User: The target is small ubiquitin-related modifier 2-like, from Oleaceae: MAVNSNGKRPLEMPIDHPKIKLCIKTQDGDEVYYRVRRDRKIHSLLMAYCKEKNFEYEVMRFVYDGRRLDVKKTPDEIGMEDEDSIDAFTHGSGGGYLTMTLG

The starting binder is a nanobody, numbered sequentially along its chain: QVQLQESGGGLVQAGGSLRLSCAASERTDSFRGMGWFRQGPGKEREFAAAIRGSDGKTYYADSVKGRFTISRDNDKNTVYLQMNSLKPDDTAVYYCAAIARNADGRFRDAEGYAYWGQGTQVTVSS

Predicted structure:
Amino acid sequence: MAVNSNGKRPLEMPIDHPKIKLCIKTQDGDEVYYRVRRDRKIHSLLMAYCKEKNFEYEVMRFVYDGRRLDVKKTPDEIGMEDEDSIDAFTHGSGGGYLTMTLG
Amino acid sequence: QVQLQESGGGLVQAGGSLRLSCAASERTDSFRGMGWFRQGPGKEREFAAAIRGSDGKTYYADSVKGRFTISRDNDKNTVYLQMNSLKPDDTAVYYCAAIARNADGRFRDAEGYAYWGQGTQVTVSS
Repeated sequence: MAVNSNGKRPLEMPIDHPKIKLCIKTQDGDEVYYRVRRDRKIHSLLMAYCKEKNFEYEVMRFVYDGRRLDVKKTPDEIGMEDEDSIDAFTHGSGGGYLTMTLG
Repeated sequence: QVQLQESGGGLVQAGGSLRLSCAASERTDSFRGMGWFRQGPGKEREFAAAIRGSDGKTYYADSVKGRFTISRDNDKNTVYLQMNSLKPDDTAVYYCAAIARNADGRFRDAEGYAYWGQGTQVTVSS
């Protein structure tokens, strides 16, 4: 357990952090569901998704509620809620650049 | 500039109902979301309910869930808060607020809301 800058141990954190259920969808309708901690950067979820699907993370684009995700933010910082969806797109499928329109 | 105006507050007996309205100067679905916060006597302002602009998904504080219903009429630029089974602890000034398009933050957190109404008083007598 880390000690803060004043040398005192923080109050013990709950061992069961709040989680929410998120869906990652491709445009072709494939859906994968994850339970993620609200206080962890979304980047870790996106990396896990890419690993599971055997996608190259660097060619992917992720959109939430019409906005491109800032991968350095947590679900809480972005404002994600339980049962929300993330749309996943390939950025250079077939060797070209693809832009996908939501909605 | 965005303007929000609450109405519908008043005095009601415990167990009664009241419907608040919030008229916006823009379409209600052009915000990321709109919501209601309340501040009771001697208390900090707290979240009550919100509605997401893109799809109308609703969010409630646990203290009001099942009793309050947020809804909207985009053609009238108005959001409503139907308050049923009112309790004295619901006594507060109720504020309408809105989150700018493309702003981040939880619907429950007041600091993400850029636009605020002046408030309407709700008093629930026992």

Reply: Every structure described here, and every gain, loss or lack of change in binding, is computed rather than measured.

User: Does mutating the binder's Ala103 to Trp strengthen or weaken the complex?

Reply: It is predicted to weaken it. Ala103, in CDR3, only grazes the target's Arg67, and with tryptophan there the binder has no reliable placement. The large ring may be hard to accommodate, but that is an inference.

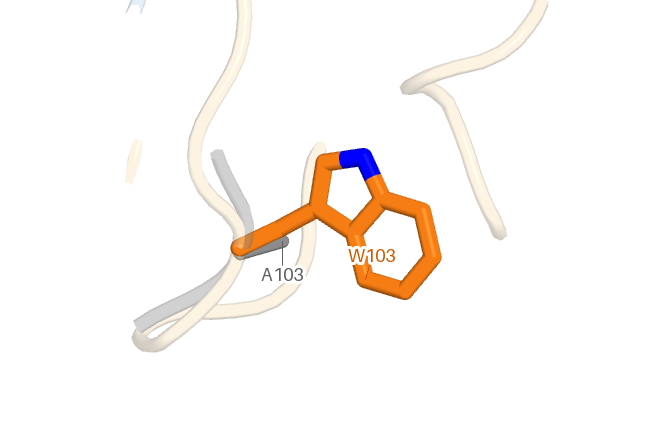
Ala103 to Trp overlaid on the earlier pose, with the old side chain gray and the new one orange; target residues, blue in close-ups, are too distant to appear here. Here and below, any dashes link polar atoms that lie close in one sampled model; a bond that most other predictions lack is treated as absent in the text.

User: Does the Asp104 to Arg mutant bind more tightly than the running best?

Reply: No, it is predicted to bind less tightly than the starting design. Asp104, in CDR3, forms salt bridges with the target's Arg67 and Lys73 and rests against its Ile78. The mutant's position is uncertain, but reversing the charge would presumably cost both bridges.

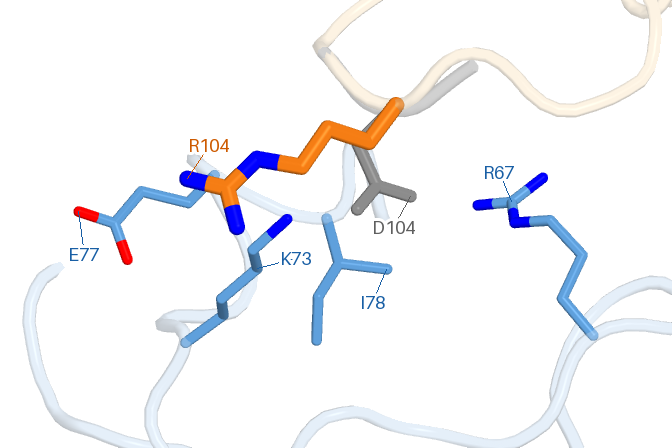
Asp104 to Arg overlaid on the earlier pose, beside target Arg67, Lys73, Glu77 and Ile78.

User: How should Gly105 to Lys rank against the running best?

Reply: Above it in predicted binding, so this mutant becomes the running best. Gly105, in CDR3, makes backbone-to-backbone hydrogen bonds with the target's Glu77 and Ile78, whereas lysine only brushes its Ile78 and Gly79.

Elsewhere, binder Tyr59 gains a hydrogen bond and packing with target Asp84, and binder Lys57 trades its salt bridge to that residue for packing. Binder Arg32 stops leaning on target Arg67, and binder Arg52 loses its hydrogen bond to target Tyr64. The benefit may come from this rearrangement, since the lysine itself touches so little.

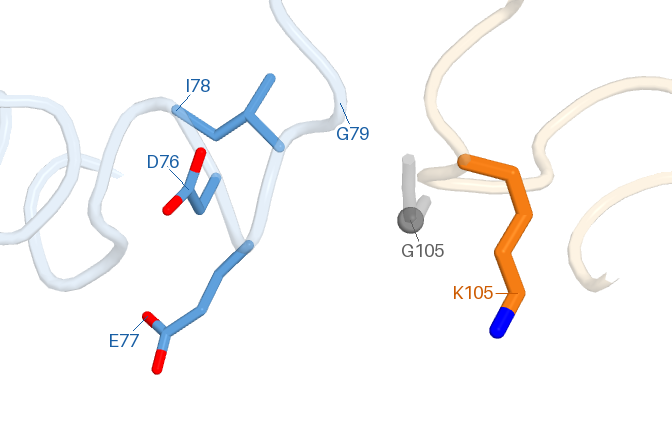
Gly105 to Lys, with target Asp76, Glu77, Ile78 and Gly79.

User: Is Asn102 to Pro expected to increase affinity?

Reply: No, a decrease is expected. Asn102, in CDR3, lightly touches the target's Arg67. Proline packs against that arginine, and binder Arg32 no longer sits near its like charge. Both changes look helpful, so the contacts do not explain the loss.

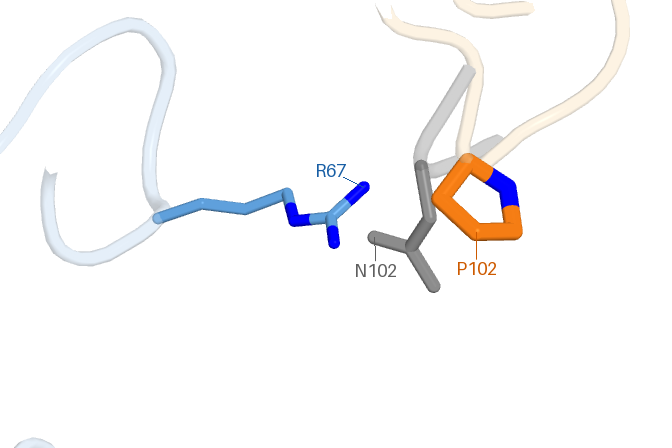
Asn102 to Pro, with target Arg67.

User: What verdict would you give Asp55 to Ser?

Reply: Very unfavourable, as predicted binding drops sharply. Neither residue at this CDR2 position keeps a steady contact with the target. Binder Arg32 gains a hydrogen bond to the backbone of target Ile78, and binder Lys57 stops packing against target Asp84, but these changes hardly account for so large a drop.

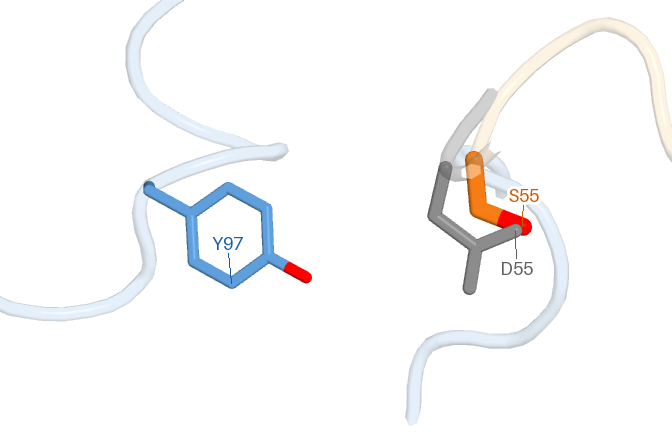
Asp55 to Ser, with target Tyr97.

User: Does Arg52 to Tyr strengthen or weaken the complex?

Reply: It greatly weakens the modelled complex. Arg52, in CDR2, lies against the target's Asp65 and forms a salt bridge with it. The mutant cannot be placed with confidence, plausibly because a neutral ring cannot replace that charge pairing.

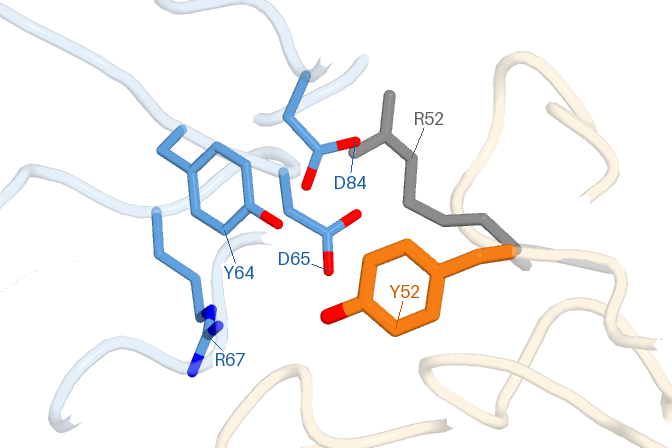
Arg52 to Tyr overlaid on the earlier pose, with target Tyr64, Asp65, Arg67 and Asp84.

User: Does the Arg106 to Trp mutant bind more tightly than the running best?

Reply: No, far less tightly, by prediction. Arg106, in CDR3, sits near the target's like-charged Arg38, but packs against its Gly79 and Glu81 and forms a salt bridge with the latter. Tryptophan instead lies against target Asp76 and Gly79, hydrogen-bonding to the Asp76 backbone, and the binder shifts.

Binder Lys57 and Tyr59 stop packing against target Asp84, although Lys57 regains its salt bridge, and binder Arg108 loses a backbone hydrogen bond to target Glu81. The new contacts seem a poor exchange for the hold on Glu81.

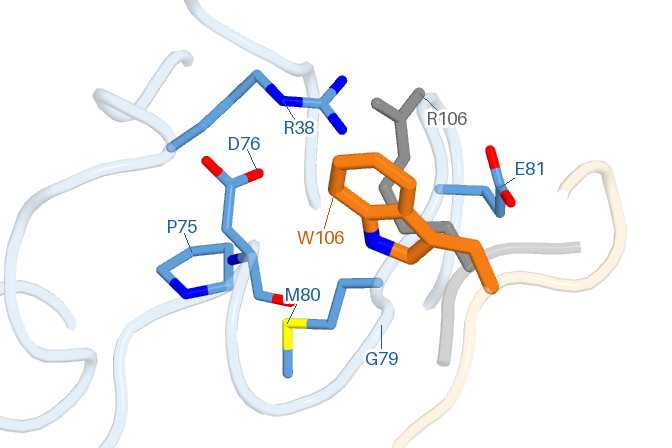
Arg106 to Trp, with target Arg38, Asp76, Gly79 and Glu81.

User: How should Asp104 to Arg rank now that the binder carries Lys105?

Reply: Below the running best in predicted binding. The salt bridges to target Arg67 and Lys73 disappear, and the arginine presses against target Ile78 and the like-charged Arg67. Binder Asn102 gains a hydrogen bond to that Arg67, but binder Lys57 and Tyr59 lose their packing against target Asp84. This basic patch appears to prefer an acidic partner.

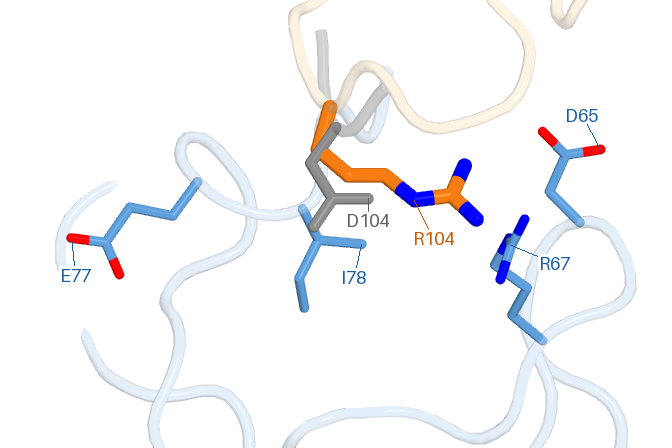
Asp104 to Arg, with the old binder overlaid on the new pose, beside target Asp65, Arg67, Glu77 and Ile78.

User: Is Arg32 to His expected to increase affinity?

Reply: No, a large decrease is expected. Arg32, in CDR1, forms a salt bridge with target Asp65 and a hydrogen bond to the backbone of target Gly79, despite lying near the target's Arg67. Histidine, shorter and mostly neutral, only skims Asp65. Binder Arg52 recovers its hydrogen bond to target Tyr64, and binder Lys57 swaps packing for a salt bridge with target Asp84, apparently without making up the loss.

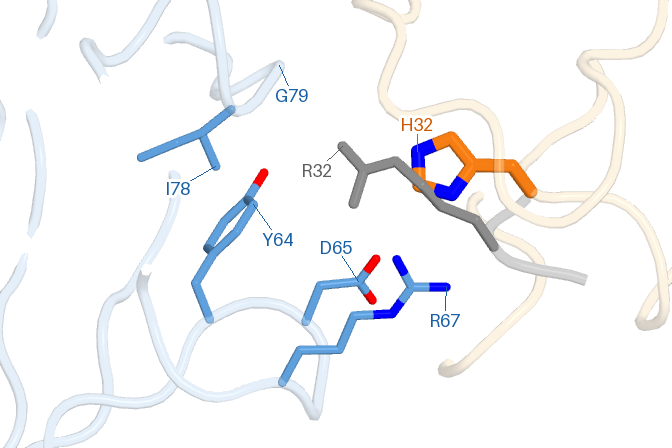
Arg32 to His, with target Tyr64, Asp65, Arg67, Ile78 and Gly79.

User: What is your verdict on Ser54 to Asn?

Reply: Favourable. Predicted binding goes up, and Asn54 joins Lys105 in the running best. Ser54, in CDR2, hydrogen-bonds to the target's Asp65, while asparagine packs against it instead. The larger polar side chain may fit the space better, though the contacts leave the reason open.

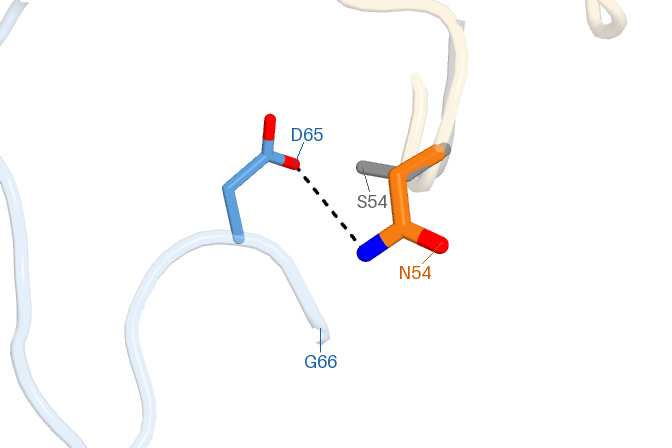
Ser54 to Asn, with the old binder overlaid on the new pose, beside target Asp65 and Gly66.

User: Does Asp104 to Leu strengthen or weaken the complex?

Reply: The prediction is a weaker complex. Aspartate's salt bridges to target Arg67 and Lys73 give way to glancing contacts with target Lys73, Glu77, Ile78 and Gly79. A backbone hydrogen bond to Arg67 also passes from binder Asn102 to binder Arg101. Since both leucine and arginine lose ground, the negative charge itself probably matters.

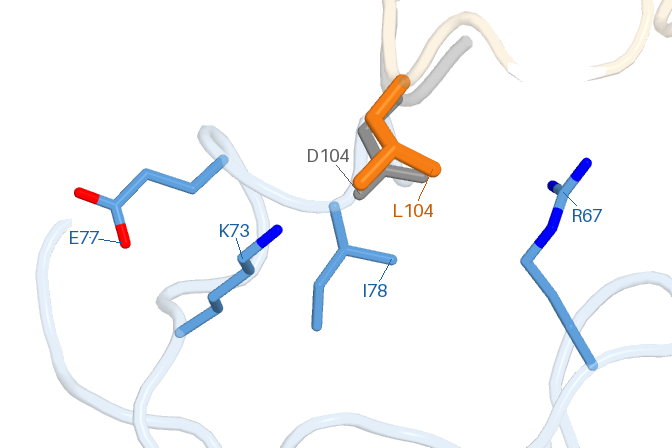
Asp104 to Leu, with target Arg67, Lys73, Glu77 and Ile78.

User: Does the Arg106 to Ala mutant bind more tightly than the running best?

Reply: No, its computed binding is much weaker, and no dependable pose emerges. A methyl group cannot form arginine's salt bridge with target Glu81 and is probably too short to match its packing against target Gly79 and Glu81.

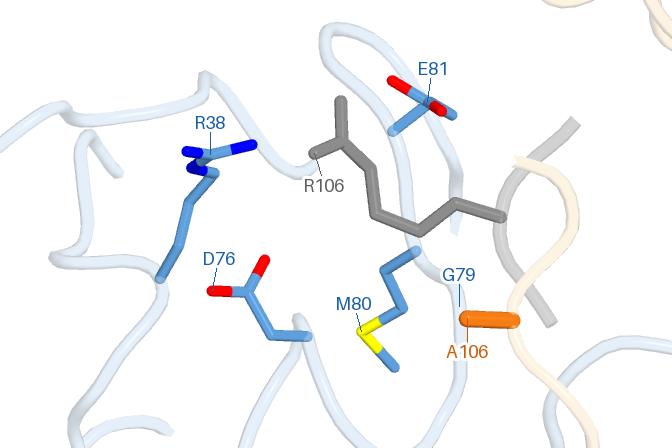
Arg106 to Ala, with target Arg38, Asp76, Gly79, Met80 and Glu81.

User: Where should Arg106 to Ile rank against the running best?

Reply: Far below it in the predictions. Isoleucine offers more bulk than alanine, yet this mutant's placement is also unresolved. Small, branched and aromatic replacements all do badly, which suggests that the salt bridge to target Glu81 outweighs any repulsion from target Arg38.

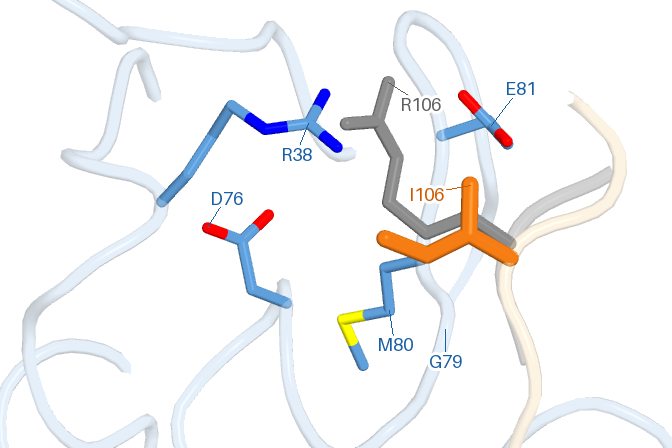
Arg106 to Ile, with target Arg38, Asp76, Gly79, Met80 and Glu81.

User: Is Arg108 to Leu expected to increase affinity?

Reply: No, essentially no change is expected, and the running best keeps Arg108. At this CDR3 position, leucine preserves the backbone hydrogen bond and packing with target Glu81 but gives up the salt bridge. Binder Arg52 also loses a bridge to target Asp84. The charge at 108 seems dispensable, perhaps because binder Arg106 already pairs with Glu81.

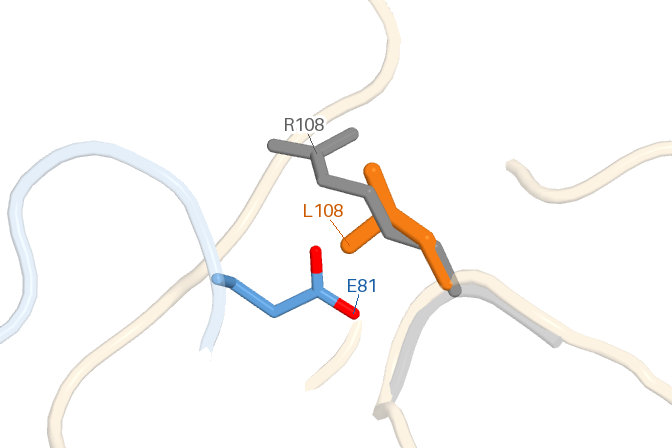
Arg108 to Leu, with target Glu81.

User: What verdict would you give Arg32 to Thr?

Reply: Strongly unfavourable, with a steep fall in predicted binding. There is no trustworthy pose to inspect, but threonine cannot form arginine's salt bridge with target Asp65 and probably cannot reach the backbone of target Gly79.

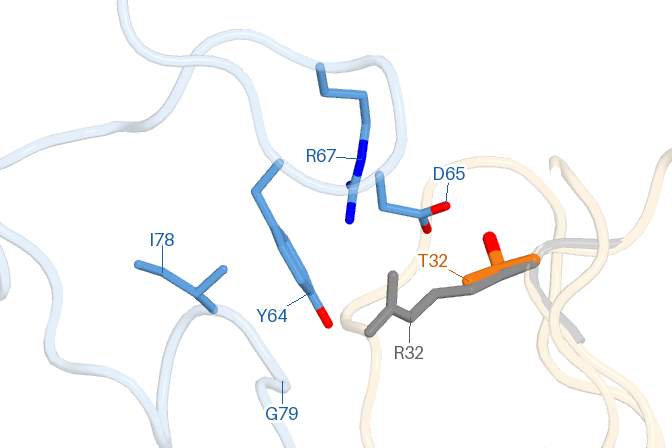
Arg32 to Thr overlaid on the earlier pose, with target Asp65, Arg67, Ile78 and Gly79.

User: Does Phe107 to Arg strengthen or weaken the complex?

Reply: It is predicted to weaken it severely. Phe107, in CDR3, rests against the target's Glu81 and makes a backbone hydrogen bond to it. Arginine keeps that bond and adds a hydrogen bond to target Tyr64 and a salt bridge with target Asp65. However, the packing is lost, as is binder Arg32's hydrogen bond to the backbone of target Gly79. The new polar contacts may come at the cost of disturbing Arg32.

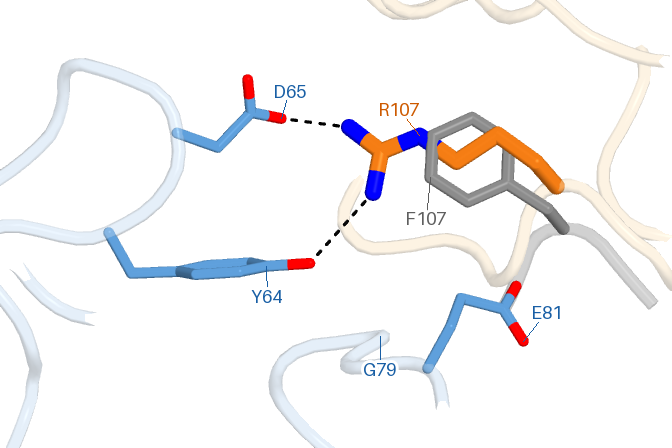
Phe107 to Arg, with target Tyr64, Asp65, Gly79 and Glu81.

User: Does the Phe107 to Lys mutant bind more tightly than the running best?

Reply: No, it is expected to bind far less tightly, and how it would sit is unclear. Both basic replacements fare badly even beside the target's acidic Glu81, so the ring's packing, or its support of the loop, probably matters more than added charge.

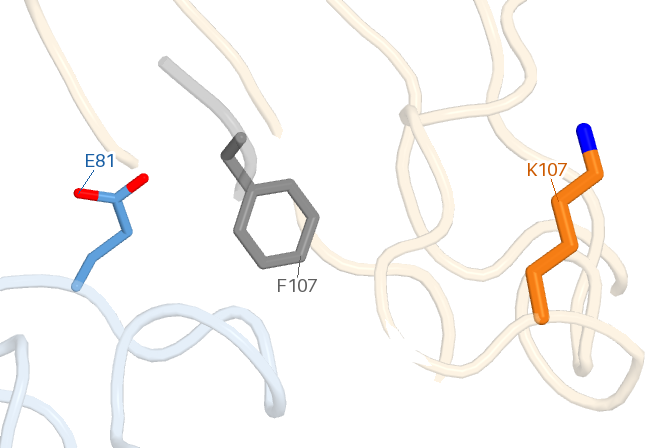
Phe107 to Lys overlaid on the earlier pose, with target Glu81.

User: How should Arg32 to Asn rank against the running best?

Reply: Far below it in computed binding, with no reliable pose. Asparagine can donate hydrogen bonds but, like histidine and threonine, seems to lack the length and charge that let arginine engage both target Asp65 and Gly79.

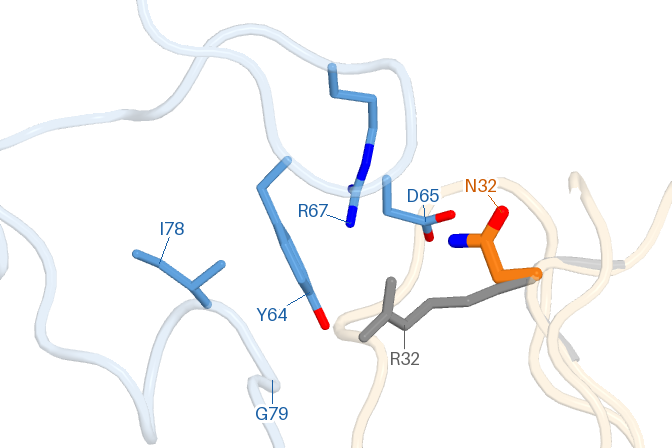
Arg32 to Asn overlaid on the earlier pose, with target Asp65, Arg67, Ile78 and Gly79.

User: Which design is best overall?

Reply: The one carrying Gly105 to Lys and Ser54 to Asn. Its predicted binding is far better than that of the starting design, though confidence in its modelled interface is moderate.

Its sequence is: QVQLQESGGGLVQAGGSLRLSCAASERTDSFRGMGWFRQGPGKEREFAAAIRGNDGKTYYADSVKGRFTISRDNDKNTVYLQMNSLKPDDTAVYYCAAIARNADKRFRDAEGYAYWGQGTQVTVSS

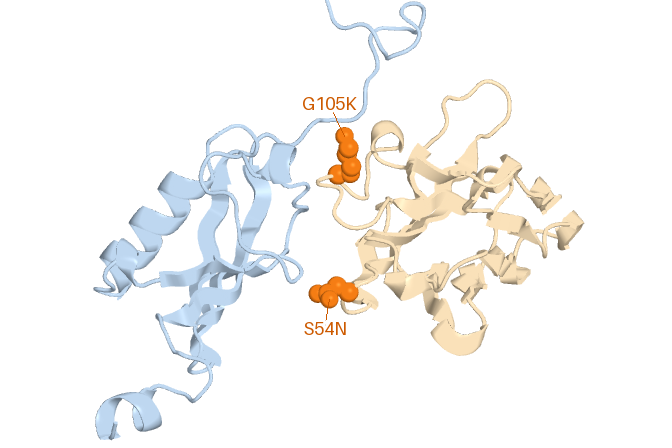
The whole final complex, with the target pale blue, the binder pale orange, and the mutated side chains Asn54 and Lys105 as orange spheres.

User: What does this target want from a binder?

Reply: The predictions favour charges matched to particular spots on a mostly acidic surface of loops and a short helical stretch. They favour arginine at binder positions 32 and 52, facing target Asp65, and at 106, facing target Glu81. The target's basic Arg67 and Lys73 are best met by aspartate at 104.

Packing also appears to matter, with binder Phe107 against target Glu81, binder Asn54 against target Asp65, and binder Lys57 and Tyr59 against target Asp84, although no mutation tests those last two. Lysine is preferred to glycine at 105, possibly for indirect reasons, while 108 accepts leucine about as well as arginine.

The predictions argue against replacing the arginines at 32, 52 and 106, removing the acid at 104, or putting a basic side chain at 107. They also disfavour proline at 102, tryptophan at 103 and especially serine at 55, so a binder residue that makes little contact with the target is not necessarily free to change.